# Substitutions in a nanobody against Anaerobranca FliT

How does a nanobody grip a site built from helices and a short loop? This site on FliT, a protein from Anaerobranca, mixes leucines, methionine and aromatic rings with polar groups. A binder must cover the oily surface without crowding it or burying polar atoms that have no partner. All structures and binding effects described here are computed, and none is measured.

Target sequence: MNLIEQYQKIYHTYLEQQQALEQEDWEKLEEILNKRDSLMKDLEGKTVPEESQGEIKEILQKTLELHTQLQTEMEERLKESKQKRGEINKGKKLYQAYNQNPNHSLFLDRKK

Starting nanobody: EVQLVESGGGLVQAGGSLRLSCVASGITDSTDNMAWYRQPPGNERDWVATIFLGLRVYADSVKGRFTVSRDNAKNTLYLQMNSLEPEDTATYYCWDYERKIWGQGTLVTVSS

Structure prediction before any mutation:
């Protein structure tokens, strides 16, 4: 799988996350987050050739926009779901994992 | 209102090391998604390294010599530059993906 395709697959997991969140399918959401962590780990340490930098920059910008939007939507759904006890517990676990995944090295500087 | 301020540039001999800092001010949230760029004299600004959702990504030209990192408590992005070469001479800028702003730059000169 070439480098651009790897970044595109990461982006597509955010589209899948959006759909799973709209359906409140917490089990599917967990599967998507695990898939994303694996895809990001495969990219660790790889450098970006000059000819791919423009396209990968665009993919990263689109990915960040979705990430930020979905972070807000997850927070809102957790707030709305606090009267649905079973669902709020699972949503809470997934939200915490989404924001605090220190062992996968894909999130910002986990030690500092 | 938000400003990025680079520092740590200077004159260094080939084979030496420098650590650049980029401090974000006027921000109440962390700056998780940032990059380093450099502009060699008389040339266009080139991408160097990115931290994006925990993923550290590097241009081929700096493979194995440069390390990007972040201290969230200090809202500071770092670039550790080792084994410096004269071709690394440039003004180095940090970039914030979310706010789409540049810092003022810090000059690095590598003498042979």

Numbering runs sequentially along each chain rather than following an antibody scheme, and every substitution is in the binder.

In the starting model, binder CDR2 lies against the helices: F52 meets target L60, T63 and L64, L53 meets target M40 and H67, and L55 meets target Y7 and L43. Binder Y58 and framework residues W47, D60 and K63 engage the target's T47–P49 loop.

## T31L+L55F+Y97N

Q: Is the predicted effect of T31L+L55F+Y97N on affinity positive, negative or null?

A: Strongly negative, and the mutant cannot be placed reliably. Binder T31 in CDR1 has no lasting contact, L55 rests on target Y7 and L43, and Y97 in CDR3 meets target Q61. A rigid ring at 55 may fit poorly, or asparagine at 97 may cover too little.

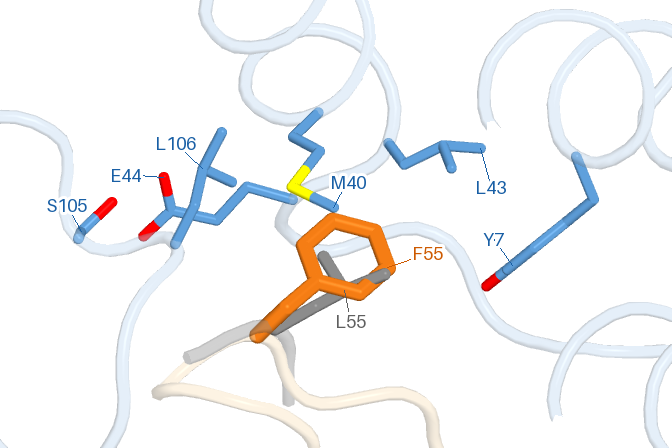
L55F overlaid on the earlier pose near target Y7, M40 and L43, with the old side chain gray, the new one orange and target residues blue. Here and below, any dashes link polar atoms that lie close in one sampled model; the description keeps to bonds found in a majority of the models.

## D32Y+N33V+L55Y

Q: Does D32Y+N33V+L55Y reduce predicted binding?

A: Yes, sharply, leaving no dependable pose. In binder CDR1, D32 only grazes target L108, while N33 lies against target L64. Valine removes the amide at 33 and tyrosines add bulk at 32 and 55, so the cause is unresolved.

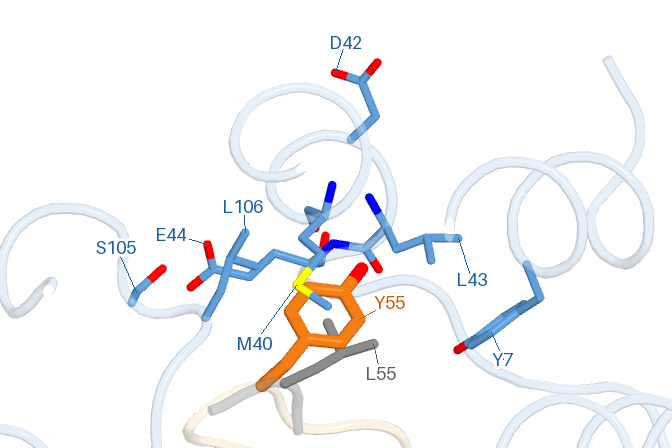
L55Y overlaid on the earlier pose near target Y7, M40 and L43.

## L53V+E98W

Q: Is L53V+E98W predicted to be beneficial, detrimental or neutral?

A: Highly detrimental, with the docking uncertain. Valine may be too short to reach target M40 and H67 as binder L53 does. Tryptophan may also crowd target L64, which binder E98 contacts from CDR3.

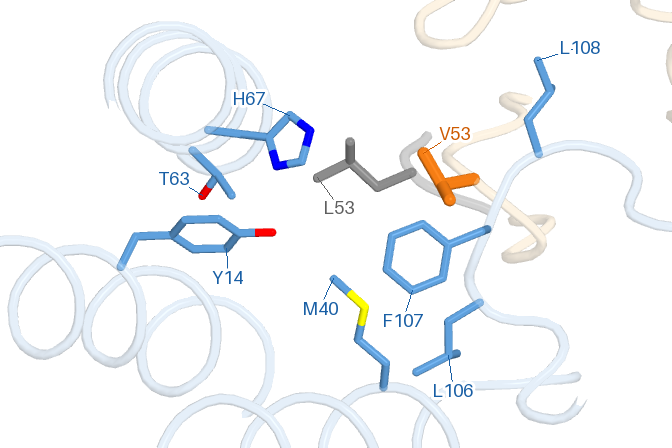
L53V overlaid on the earlier pose near target M40, T63 and H67.

## F52W+L53I+Y58D

Q: True or false: F52W+L53I+Y58D lowers predicted affinity.

A: True, by a wide margin, and no clear pose emerges. Tryptophan enlarges the binder ring facing target L60, T63 and L64, while isoleucine moves the branch at 53 toward the backbone. Either could spoil the fit. Aspartate adds charge where binder Y58 forms a backbone hydrogen bond with target V48.

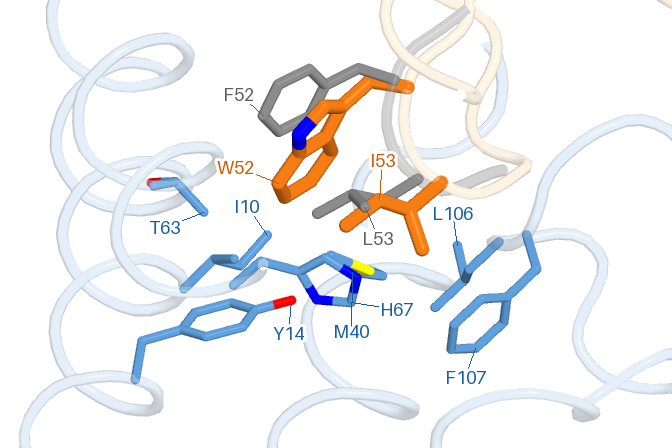
F52W and L53I overlaid on the earlier pose near target M40, T63 and H67.

## N33K+V57F

Q: Should N33K+V57F go forward into affinity maturation?

A: No; predicted binding falls steeply and the placement is unreliable. Lysine brings a charge to the binder position beside nonpolar target L64. Binder V57 in CDR2 only brushes target Y7, K46 and V48, though that need not mean a ring fits there.

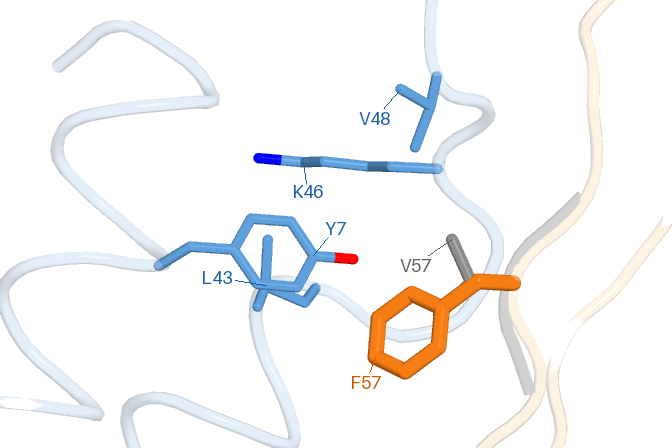
V57F overlaid on the earlier pose near target Y7, K46 and V48.

## D32E+F52I+E98N

Q: What sign does the computed effect of D32E+F52I+E98N on affinity take?

A: Strongly positive, making this the best design so far. The pose shifts, and binder I52 keeps target L60 and L64 but releases T63. Binder L53 takes up target T63 and L64, leaving target M40 to binder L55. Binder E32 has no stable contact, and N98 only skims target L64 and T68.

The smaller side chain at 52 may let CDR2 settle more snugly, and losing a charge beside target L64 may help. The credit cannot be divided, and all three substitutions carry forward.

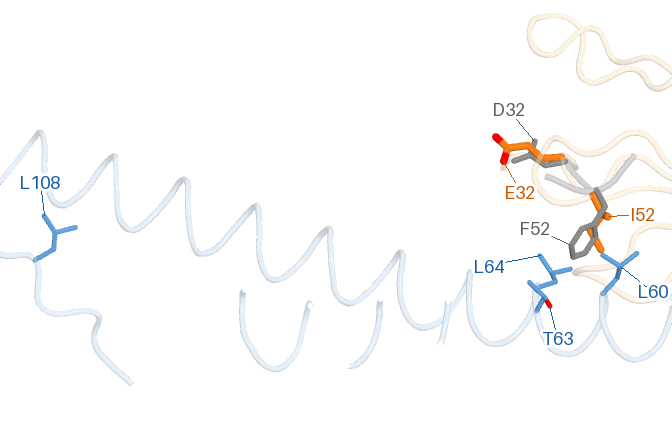
F52I and D32E with target L60, T63, L64 and L108.

## I52L+L55R

Q: Is I52L+L55R expected to weaken binding?

A: Yes, greatly. In a shifted pose, binder L52 adds target Q61. Binder R55 leaves target M40 and hydrogen bonds to target Y7 and the L108 backbone, but sits near the like charge of target R110. Binder L53 loses target H67, and binder W47 and Y58 lose target V48. The new bonds apparently cannot offset these costs.

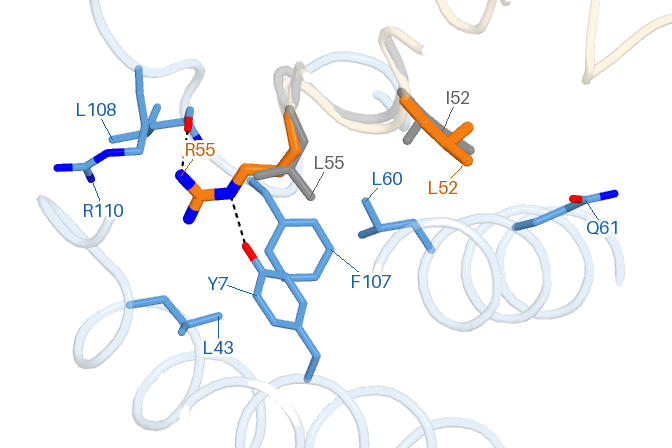
L55R and I52L near target Y7, L60, Q61 and R110, with the old binder overlaid on the new pose.

## L55F+V57G+Y58M

Q: Which label suits the predicted effect of L55F+V57G+Y58M: beneficial, detrimental or neutral?

A: Detrimental. The binder shifts, and its F55 trades target M40 for V48, Q53, I56, K57 and L60. Binder G57 only grazes target Q53, and the backbone bond from binder position 58 moves from target V48 to Q53. The bond between binder D60 and target T47 also goes, suggesting that the original hold on the loop matters.

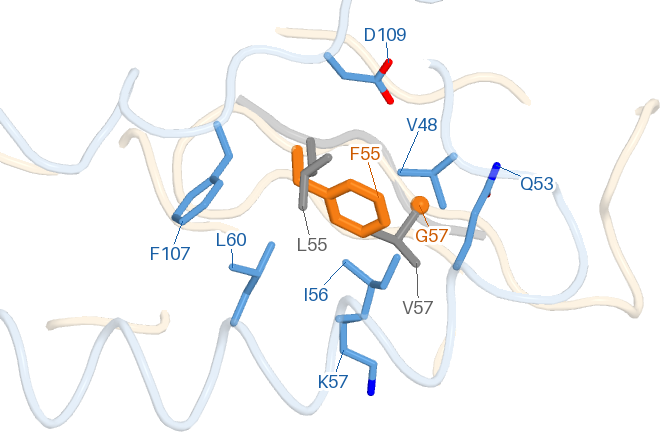
L55F and V57G near target V48, Q53, K57 and L60, with the old binder overlaid on the new pose.

## L53K+L55F+Y97F

Q: True or false: L53K+L55F+Y97F is predicted to bind less well than the best design so far.

A: True, far less well, and without a trustworthy pose. Lysine may bury a charge where binder L53 lies against target T63, L64 and H67. The mutant also puts a ring at 55 and removes the hydroxyl of binder Y97, now beside target L64.

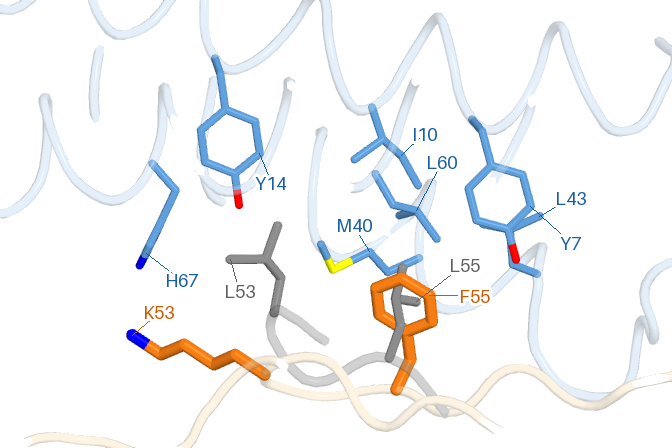
L53K and L55F overlaid on the earlier pose near target M40, L60 and H67.

## N33R+L55Y+Y58R

Q: Do the predictions support keeping N33R+L55Y+Y58R?

A: No; expected binding drops heavily and the pose is unresolved. Arginines replace the binder residues next to target L64 and V48, neither of which can balance a charge. Tyrosine may also be awkward against target M40.

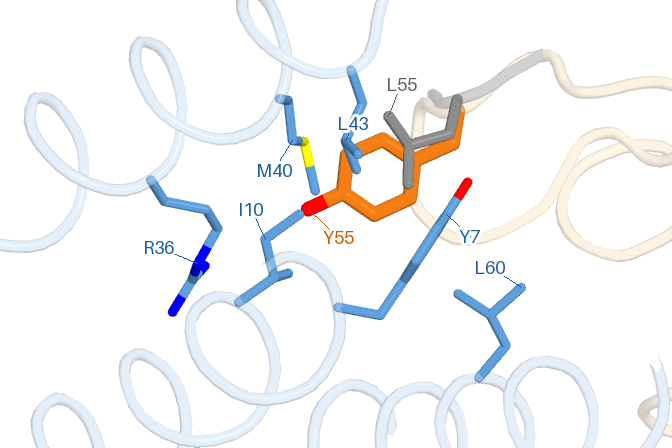
L55Y overlaid on the earlier pose near target Y7, M40 and L43.

## L55V+Y58W

Q: Does L55V+Y58W move predicted affinity up, down or not at all?

A: Far down. Binder V55 still touches target M40, and W58 retains the backbone bond to target V48. Binder D60 loses its packing against target V48, but the contacts hardly explain so large a drop.

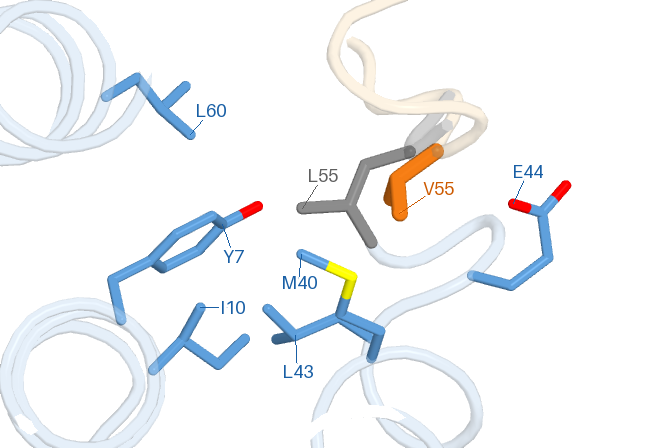
L55V with target Y7, M40 and L43.

## L55F+V57L+Y97V

Q: Does L55F+V57L+Y97V cost the binder predicted affinity?

A: Yes, a great deal. Binder F55 spreads across target Y7, M40, L43 and L60, L57 reaches target V48 and L60, and V97 stays on target L64. Binder N98 even gains a hydrogen bond to target T68. However, binder D60 loses both its backbone bond and its packing with target V48, an anchor that may be worth more than the added contacts.

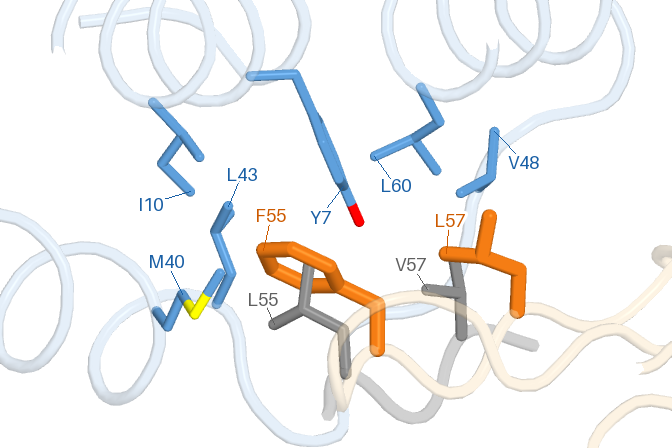
L55F and V57L with target Y7, M40, V48 and L60.

## I52V+L53F+Y58P

Q: Would the model class I52V+L53F+Y58P as beneficial, detrimental or neutral for binding?

A: Severely detrimental. Binder V52 keeps target L60 and L64, while P58 keeps the backbone bond to target V48 and adds target T47. Binder F53 extends to target Y14 and M40 as the pose shifts, and binder L55 loses that methionine. The ring may simply displace its neighbor.

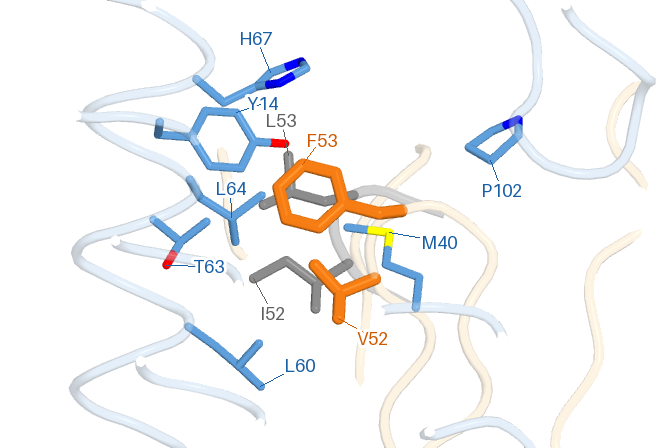
L53F and I52V with target Y14, M40, L60 and H67.

## L53D+Y58D

Q: True or false: computed binding suffers with L53D+Y58D.

A: True, badly, and the model finds no convincing placement. Carboxylates are costly to strip of water, which probably disfavors aspartate against target T63, L64 and H67. The second aspartate removes the binder's ring beside the target loop.

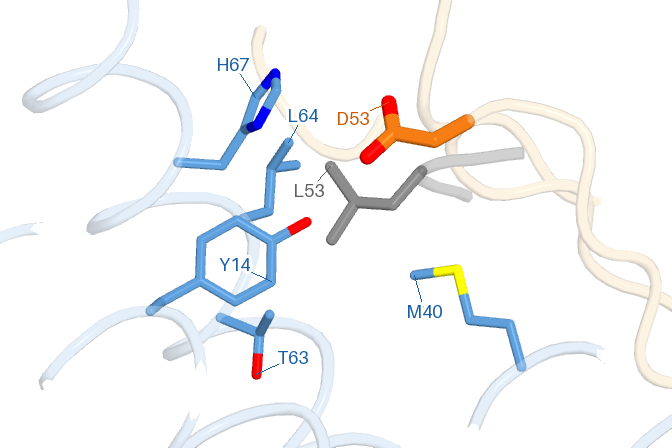
L53D overlaid on the earlier pose near target T63, L64 and H67.

## L53E+L55D+Y58H

Q: Does L53E+L55D+Y58H merit a place in affinity maturation?

A: No; predicted binding is much weaker and the docking is again uncertain. Two acids replace the binder leucines that cover target M40 and L64, probably too polar a substitute. The effect of histidine at 58 cannot be separated.

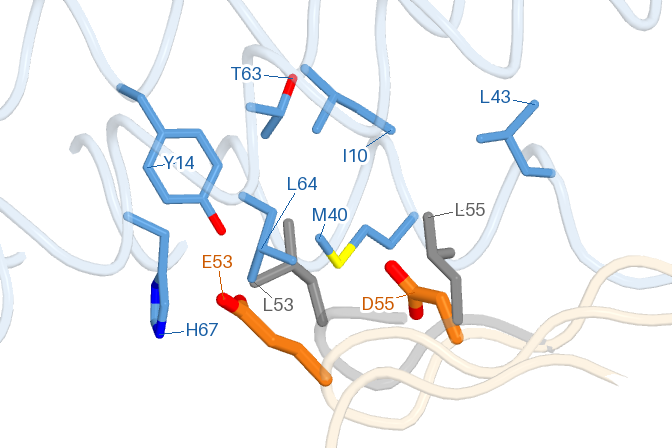
L53E and L55D overlaid on the earlier pose near target M40, L64 and H67.

## N33L+Y97R

Q: Is the expected effect of N33L+Y97R on affinity positive, negative or null?

A: Strongly negative, with no reliable pose. Binder N33 and Y97 both touch target L64. Arginine may be unwelcome there, while leucine at 33, although nonpolar, may lack the shape or hydrogen bonding that CDR1 needs.

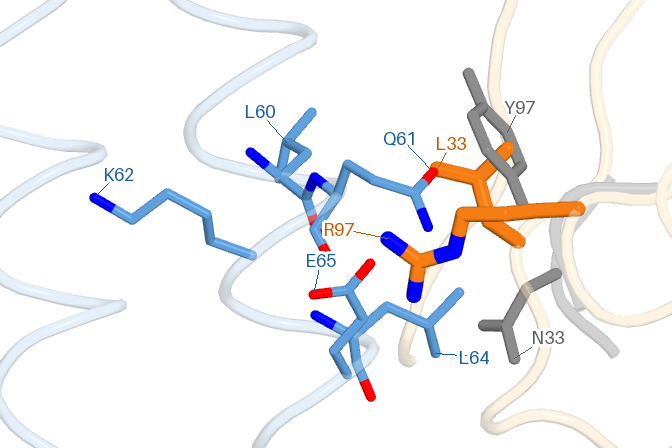
Y97R and N33L overlaid on the earlier pose near target Q61, L64 and E65.

## L55M+Y97L

Q: Does L55M+Y97L reduce modelled binding?

A: No, it increases it, and both substitutions are kept. Binder M55 still meets target M40, and L97 still meets target L64. Flexible methionine and compact leucine may fit these nonpolar partners more closely, but the unchanged contacts do not establish why.

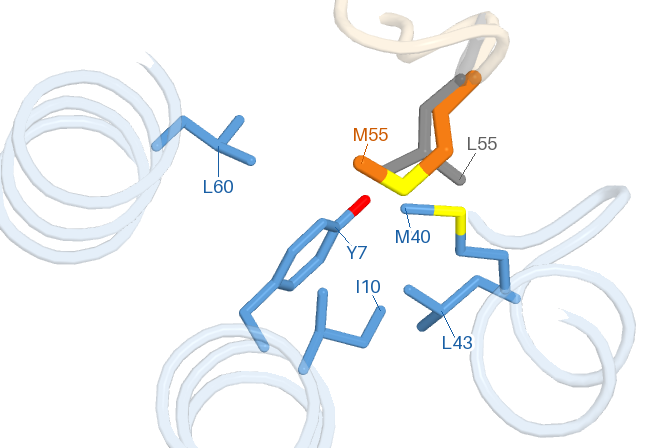
L55M with target Y7, M40, L43 and L60.

## What this target wants from a binder

The best design overall carries D32E+F52I+L55M+Y97L+E98N. It is predicted to bind far better than the starting nanobody, and its interface is modelled with confidence.

Final sequence: EVQLVESGGGLVQAGGSLRLSCVASGITDSTENMAWYRQPPGNERDWVATIILGMRVYADSVKGRFTVSRDNAKNTLYLQMNSLEPEDTATYYCWDLNRKIWGQGTLVTVSS

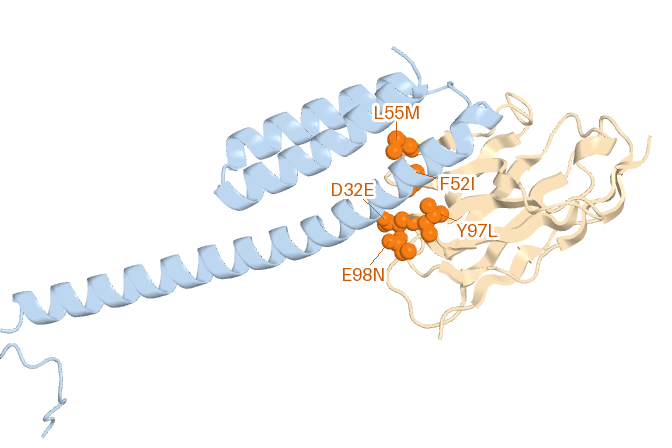
The final complex, with the target pale blue, the binder pale orange and side chains that differ from the start as orange spheres.

The predictions favor medium-sized, nonpolar, nonaromatic side chains against the helices. Binder I52 covers target L60 and L64, L53 covers target T63, L64 and H67, and M55 meets target M40. Binder L97 and the small, neutral N33 complete the contact with target L64.

They also favor preserving the hold on the loop. Binder Y58 and D60 form backbone bonds with target V48, D60 also hydrogen bonds to target T47, and binder W47 and K63 add packing.

The computed results argue against rings or charges at binder positions 53 and 55, against valine at either, and against replacing binder N33, V57 or Y58. Because every mutant combines substitutions, these are trends rather than verdicts on single residues. Extra contacts bring no predicted gain in the mutants that loosen the hold on target V48 or pull binder position 55 off target M40.